Scientist: The target is a fimbrial-type adhesion domain-containing protein, with this sequence: MKIRHKKLLILTLLCWNVFSADSVTMGVTGNIVASPCIFNGGNSNLDVNLGDIQATNMATPGSSSDPVPFNLLFTNCPAGTRSVTASFIGTPDPLAGPDYYLNSGTATNVAVAMSEAGSGVLKGTGSSITHNIAADRTATLAMQASVKSVSGGATPGSVSAVVVMTLQYN

The binder is a nanobody, numbered sequentially along its chain, and it starts as: QVQLQESGGGLVQPGGSLRLSCAASGSISSIYSMGWYRQVPGKERELVATILNSGLTKFADSARGRFTISRGNAKNTVYLQMNNLKPEDTAVYYCWSLLLADGPEQTWGQGTQVTVSS

Predicted structure:
């Protein structure tokens, strides 16, 4: 019988506004295939704070907030581990599409985007990234998060999304 | 392990209504969200509606104003009320769920056929 060791890591994207602030925790879980690295210094919760975003900057259809960078940091990778694959699962936004995550907060007409930094490639539900382990036995996946308003007319409120990350080591 | 069972599909005339049901069984305590997708043969599945454990709901633009999504009292059942049905709503409808437990689990139902024709 195969035993799967799953650890729930919740990545929460926190957006502050004039009226309220919430904490967002990204969920990260892993299947052990090869010997694992240490993710996020051993902390299973990675919170990304989007800061305050002016509703007027989200008024026009297709508006996006300025991206907030963050890293998925892997350290102390055993010598037999050559790469890490991060797979992302969350609730997609039906209007913006599966490249975007549904906002569980109170702001309306917004969705949450997560993407690779630099390239801007969206990492919606079902997407993945594979990254090689460096000689110093680390890997850094450079990411960014932002808010998207397909319809425009975003209303003030909180922005929150849960993204569960599954890790596989090769 | 969660299994999803859809019911309530069938044949209906344009303008009619159907109510789809999705019952979850197994390790259901950690269900975070559920939703409905649909698929027309030869096309990719598309998301129709989502409901979170908080009760927050959202809809694709094609469903907005005509469909509603709700949860039963036991929170292991999700309903999609489909009103003012159109021929373009003809598809196989799939229930989907996301669980947050000891690891991510998403599951799909087997699908239920909805046919809207005169």
């Amino acid at each position: 019988m195969k035993i799967r060791h799953k650890k729930l890591l919740i990545l929460t994207l926190l957006c502050w506004n004039v009226f309220s602030a919430d904490s967002v925790t990204m969920g990260v879980t892993g299947n052990i295939v090869a010997s694992p690295c240490i993710f996020n210094g051993g902390n299973s919760n990675l919170d990304v704070n989007l800061g305050d975003i002016q509703a007027t900057n989200m008024a026009t259809p297709g508006s996006s907030s300025d991206p907030v960078p963050f890293n998925l940091l892997f350290t102390n990778c055993p010598a037999g581990t050559r790469s890490v694959t991060a797979s992302f699962i969350g609730t997609p936004d039906p209007l913006a599409g599966p490249d975007y995550y549904l906002n569980s907060g109170t702001a309306t007409n917004v969705a949450v985007a997560m993407s690779e930094a630099g390239s801007g490639v969206l990492k919606g539900t079902g997407s993945s990234i594979t990254h090689n382990i460096a000689a110093d036995r680390t890997a850094t996946l450079a990411m960014q998060a932002s808010v998207k308003s397909v319809s425009g007319g975003a209303t003030p409120g909180s922005v929150s999304a849960v993204v569960v990350m599954t890790l596989q080591y090769n | 392990q969660v299994q999803l069972q859809e019911s309530g599909g069938g044949l209906v005339q344009p303008g009619g209504s159907l109510r789809l049901s999705c019952a979850a069984s197994g390790s259901i305590s950690s269900i975070y969200s559920m939703g409905w997708y649909r698929q027309v043969p030869g096309k990719e599945r598309e998301l129709v509606a989502t409901i979170l454990n908080s009760g927050l709901t959202k809809f694709a633009d094609s469903a907005r104003g005509r469909f509603t999504i709700s949860r039963g009292n036991a929170k292991n059942t999700v309903y999609l009320q489909m009103n003012n049905l159109k021929p373009e709503d003809t598809a196989v409808y799939y229930c989907w769920s996301l669980l947050l437990a000891d690891g991510p689990e998403q599951t799909w139902g087997q699908g239920t056929q909805v046919t809207v024709s005169s």

How does it sit?

Colleague: It covers target strand residues I89, V162 and V164 and the loops around T91 and L102. From CDR1, Y32 lies against V162 and S33 hydrogen-bonds to T91. CDR2 meets target T91, D93, P94, L102 and S104, while CDR3 rests on I89, G90 and the two valines. Framework residues L47 and D61 reach target P92, P94 and L95. All structures and outcomes here come from computation, with nothing measured in the lab.

Scientist: Binder F59, in CDR2, only grazes target P94 and L95. What does F59Y do?

Colleague: It ranks far worse than the start, and no reliable pose emerges. The mutation adds just a hydroxyl, and such faint contacts don't explain the drop.

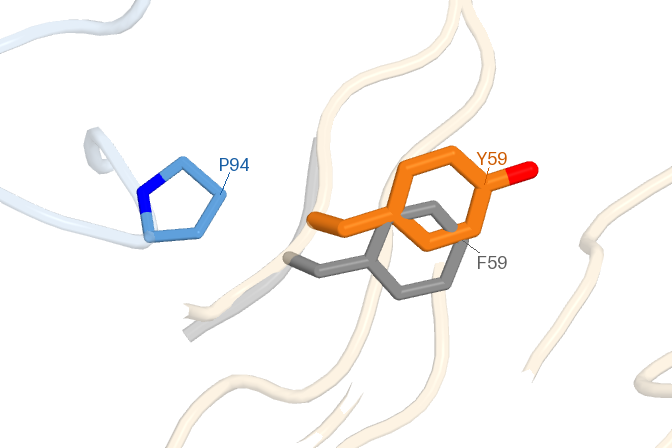
F59Y beside target P94, with the old side chain in gray, the new one in orange and target residues in blue. Only one of the repeated predictions is pictured each time, with dashes for its possible hydrogen bonds; some don't hold up in repeat predictions, and the text doesn't count them.

Scientist: In CDR3, P104 brushes target K6. How about P104W?

Colleague: That is computed to be highly unfavorable, leaving the placement uncertain. Proline restricts the backbone, so it may hold the loop in a shape that bulky tryptophan disrupts.

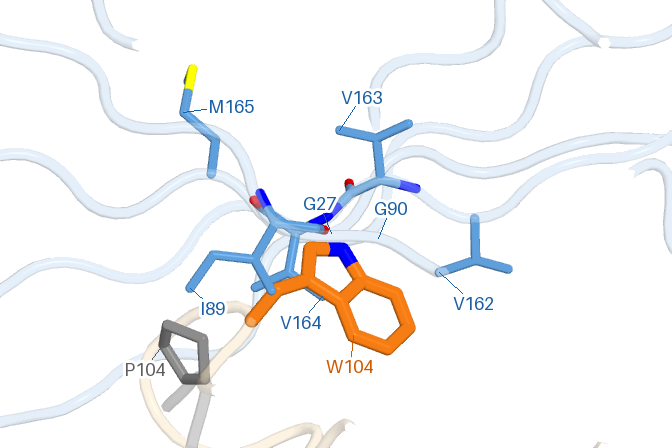
P104W overlaid on the earlier pose, near target I89, G90 and V162 to M165.

Scientist: Its neighbor G103 also skims target K6. And G103I?

Colleague: The mutant ranks far worse and has no dependable pose. Glycine can adopt backbone angles that isoleucine cannot, and this loop may need them.

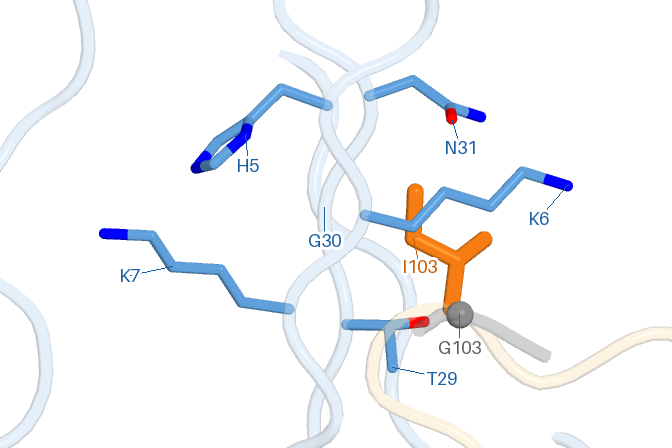
G103I overlaid on the earlier pose, near target H5 to K7 and T29 to N31.

Scientist: Binder L52 in CDR2 sits against target L102 and S104. What happens with L52H?

Colleague: It is computed to be strongly unfavorable, with no clear docking. A flat, polar ring is probably a poor partner for the target's leucine.

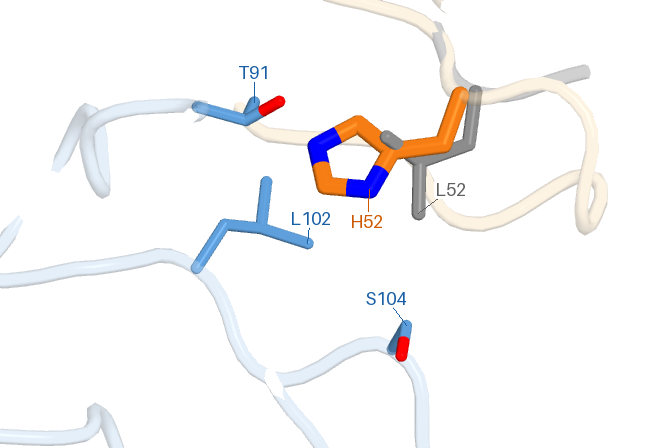
L52H overlaid on the earlier pose, with target T91, L102 and S104.

Scientist: Y32L changes the CDR1 residue lying on target V162. How does it fare?

Colleague: It ranks worse, though less severely than the previous mutants, and its pose is uncertain. Leucine is hydrophobic too, but may lack the reach and broad face of the tyrosine ring.

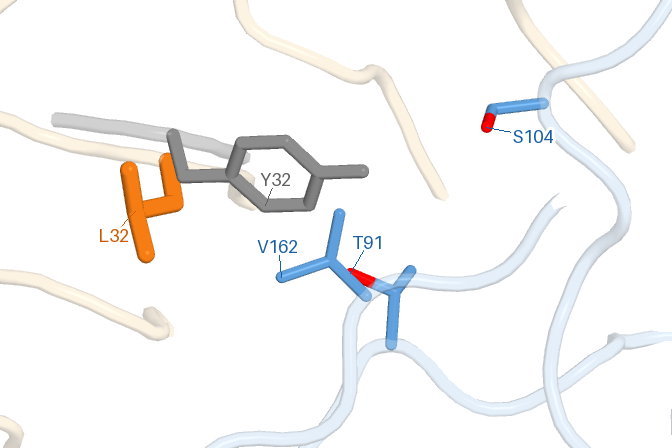
Y32L with target T91, S104 and V162.

Scientist: T50, in CDR2, touches target T91 and L102. What about T50W?

Colleague: That ranks far worse, without a trustworthy pose. Tryptophan is likely too large for the space between those residues.

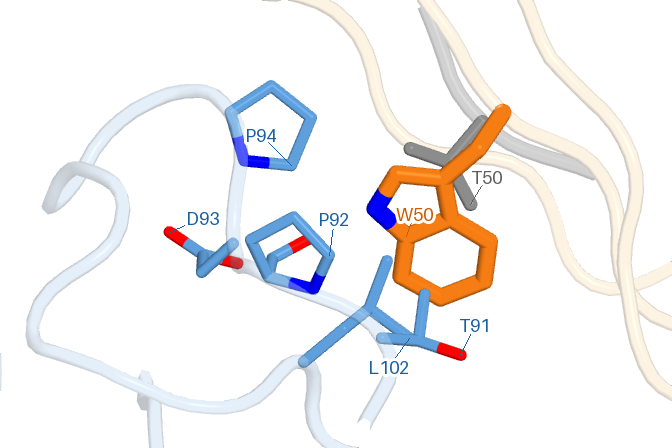
T50W overlaid on the earlier pose, with target T91 to P94 and L102.

Scientist: Back at binder G103 and its faint contact with target K6, what does G103T give?

Colleague: Another strongly unfavorable prediction, and no settled placement. Threonine and isoleucine differ in polarity, but both branch next to the backbone, which suggests a problem of loop shape or room.

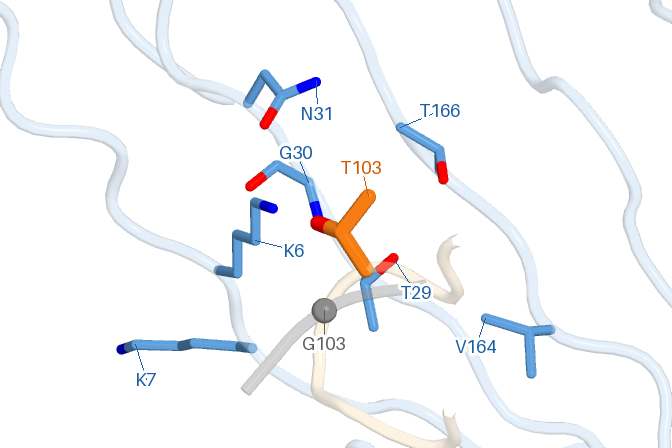
G103T overlaid on the earlier pose, near target K6, K7, T29 to N31, V164 and T166.

Scientist: K58 in CDR2 forms a salt bridge with target D93, hydrogen-bonds to the backbone of V110, and lies along P94 and L102. How does K58Y compare?

Colleague: It ranks worse, and the model cannot place it with confidence. Tyrosine has neither lysine's charge nor its long, flexible stem, and either loss could matter.

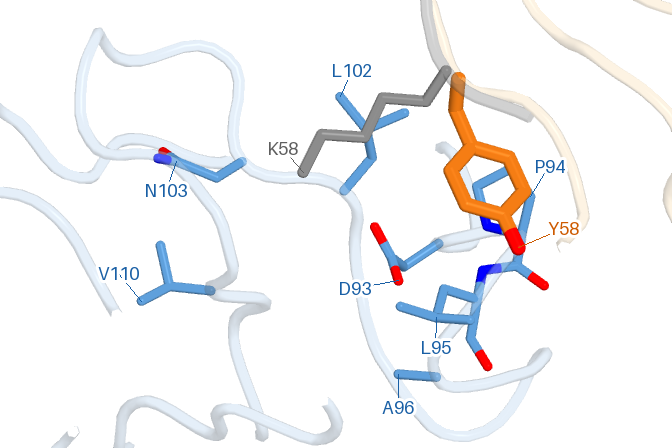
K58Y overlaid on the earlier pose, with target D93 to A96, L102, N103 and V110.

Scientist: Also in CDR2, L56 leans on target S104. What comes of L56Q?

Colleague: It is computed to be very unfavorable, with the pose unresolved. An amide might seem to suit serine, but leucine's nonpolar cover for this loop may count for more. A single contact doesn't explain so large an effect.

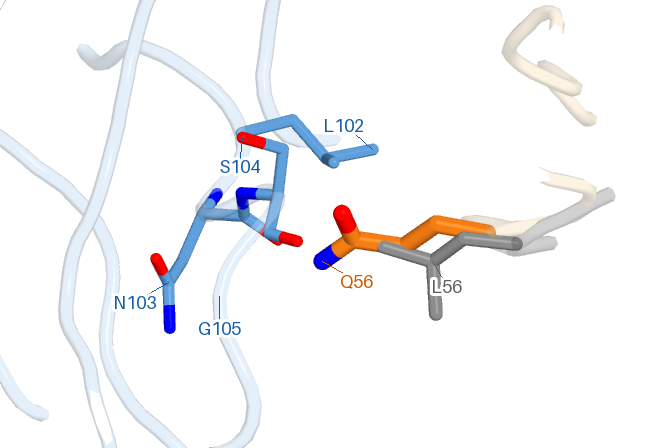
L56Q overlaid on the earlier pose, with target L102 to G105.

Scientist: Return to binder T50, against target T91 and L102. What does T50L do?

Colleague: It ranks better and becomes the working design. L50 touches the same two residues, although binder S33 stops packing against T91 and retains only its hydrogen bond. Leucine probably fills this largely nonpolar space more fully than threonine, without tryptophan's bulk.

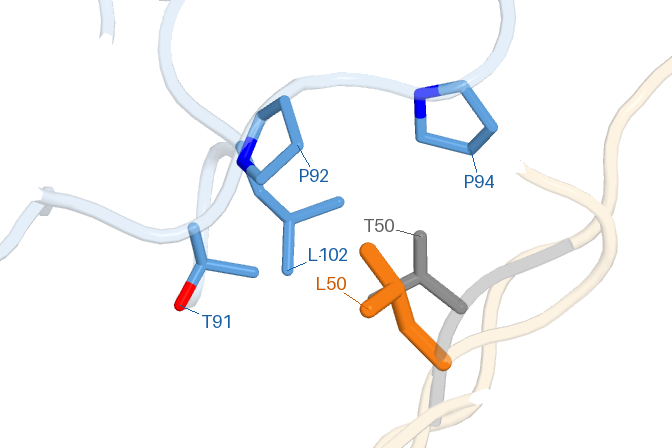
T50L with target T91, P92, P94 and L102.

Scientist: With that leucine now on target T91 and L102, what about L50S?

Colleague: Against the working design it ranks far worse, with no reliable pose. Small, polar serine likely leaves a gap. The four residues seen here point to a need for medium-sized hydrophobic bulk.

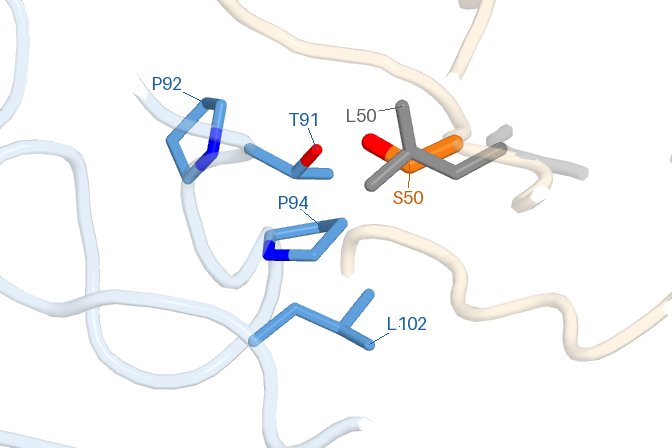
L50S with target T91, P92, P94 and L102.

Scientist: Binder S33 hydrogen-bonds to target T91. How does S33A turn out?

Colleague: The mutation is computed to be highly unfavorable, and the docking becomes uncertain. Alanine lacks the hydroxyl, so losing that bond is the likely cause.

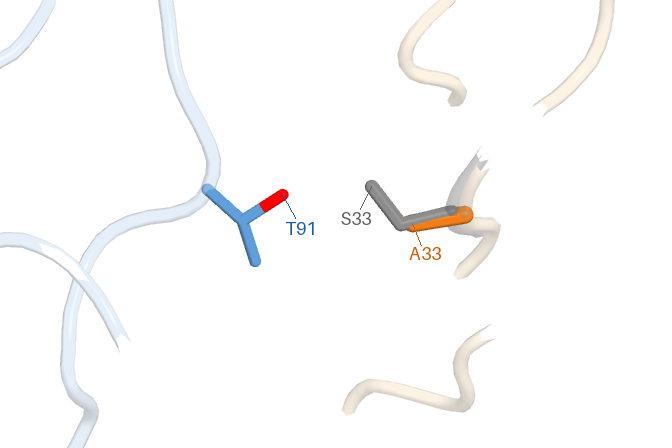
S33A overlaid on the earlier pose, beside target T91.

Scientist: And S33T, at that same partner of target T91?

Colleague: This one ranks better, so the working design is now T50L+S33T. T33 keeps the hydrogen bond and also packs against T91, while binder D61 loses contact with target L95. The extra methyl plausibly tightens the fit while the hydroxyl does its old job.

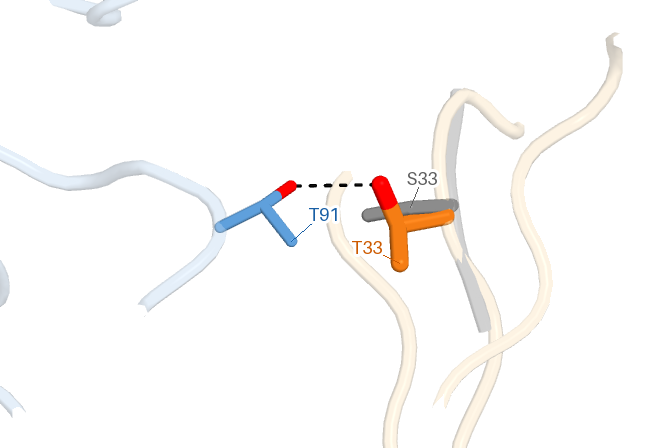
S33T beside target T91.

Scientist: Binder L52 still meets target L102 and S104. What is the result for L52F?

Colleague: It ranks far worse and yields no convincing pose. Phenylalanine is nonpolar, so polarity alone cannot account for both this and histidine. The site seems to have trouble accommodating a ring.

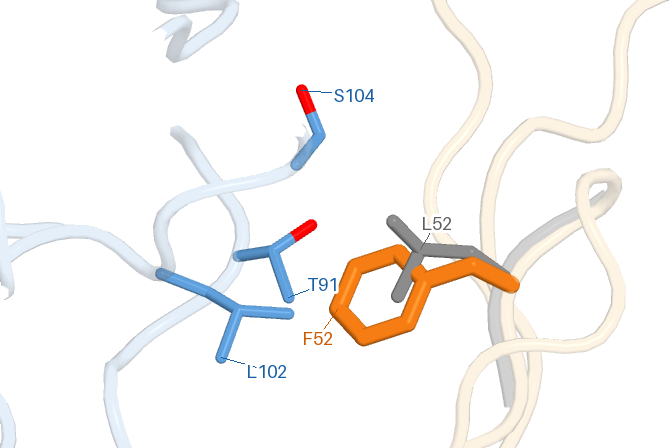
L52F overlaid on the earlier pose, with target T91, L102 and S104.

Scientist: What about L52I, facing those same two residues?

Colleague: That is computed to be favorable and joins the working design. I52 keeps both contacts. Elsewhere, binder L100 picks up target I10, and binder E105 loses a hydrogen bond it had been making to target T166. Isoleucine has leucine's size with different branching and may fit more snugly, though the contacts don't establish why.

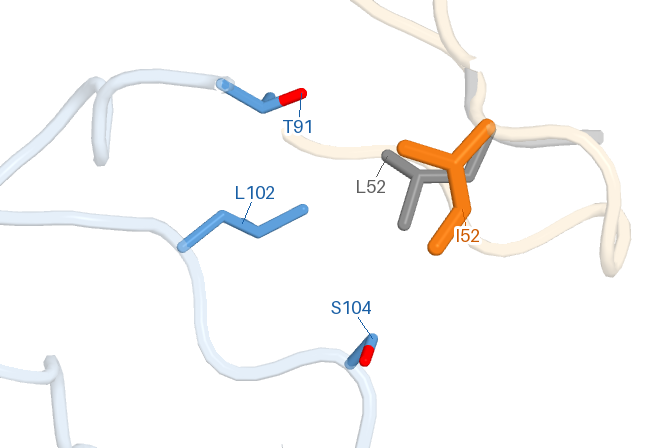
L52I with target T91, L102 and S104, the old binder overlaid on the new pose.

Scientist: At this stage binder K58 just lies along target P94 and L102. How does K58T do?

Colleague: It ranks far worse, with no secure placement. The salt bridge was already absent, so its loss cannot be the reason. Together with tyrosine, this suggests that lysine's long, slender stem matters: threonine is too short, and a ring is the wrong shape.

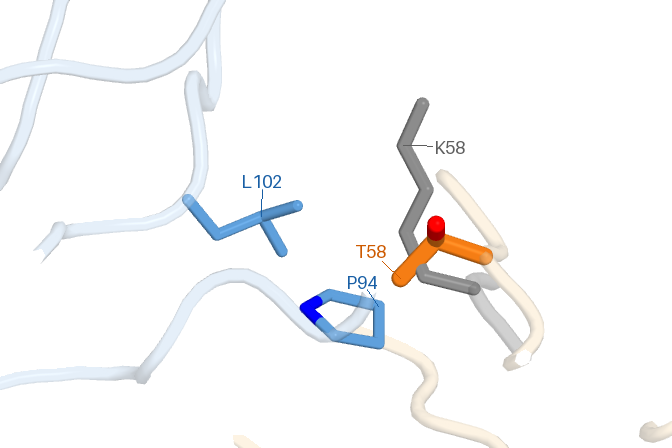
K58T with target P94 and L102.

Scientist: A101 in CDR3 makes only glancing contact with target L8. What does A101G do?

Colleague: It ranks better and is carried forward. G101 has no consistent contact with the target, and binder L100 loses its contact with I10. The contacts don't explain the gain, though glycine may let the loop settle more comfortably.

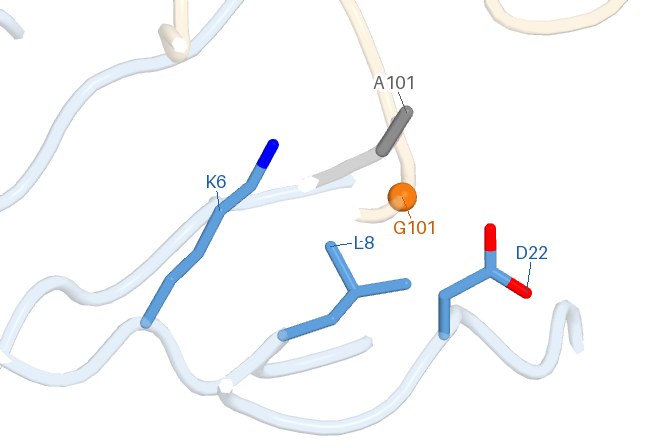
A101G near target K6, L8 and D22.

Scientist: Which design is best overall?

Colleague: S33T+T50L+L52I+A101G ranks far better than the start and has a confidently predicted interface. Its sequence is: QVQLQESGGGLVQPGGSLRLSCAASGSISSIYTMGWYRQVPGKERELVALIINSGLTKFADSARGRFTISRGNAKNTVYLQMNNLKPEDTAVYYCWSLLLGDGPEQTWGQGTQVTVSS

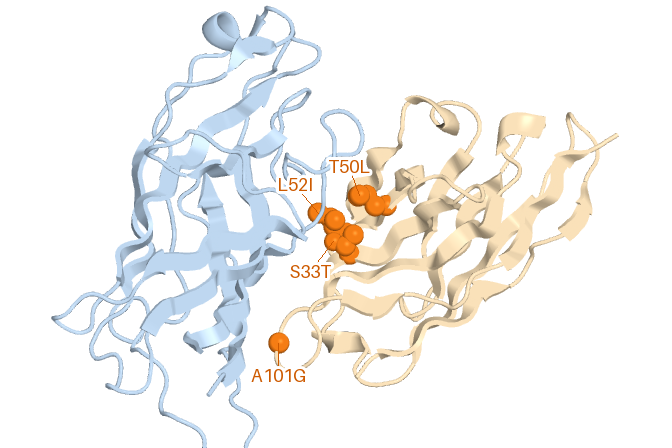
The final complex, with the target in pale blue, the binder in pale orange and side chains that differ from the start as orange spheres.

Scientist: So what does this target want from a binder?

Colleague: The predictions favor close, mostly nonpolar packing around target T91, P94 and L102. Binder position 33 does best with threonine, which both hydrogen-bonds to T91 and packs against it. Position 50 favors leucine, which in the final model spans all three of those target residues. Against L102 and S104, position 52 prefers isoleucine, with L56 also covering S104. The long stem of K58 lies across P94 and L102, and the ring of Y32 covers V162.

In CDR3, L98, E105 and Q106 gather around target I89, and E105 also touches V164 and again hydrogen-bonds to T166. W96 meets P92 and framework L47 meets P94. None of these five binder positions was varied, so their importance is inferred from contacts alone.

The predictions disfavor rings at 52, a very large or very small residue at 50, losing the hydroxyl at 33, glutamine at 56, and the replacements tried at 32 and 58. They also favor glycine at 101 and leaving F59, G103 and P104 alone, so a residue that hardly meets the target is not necessarily free to change.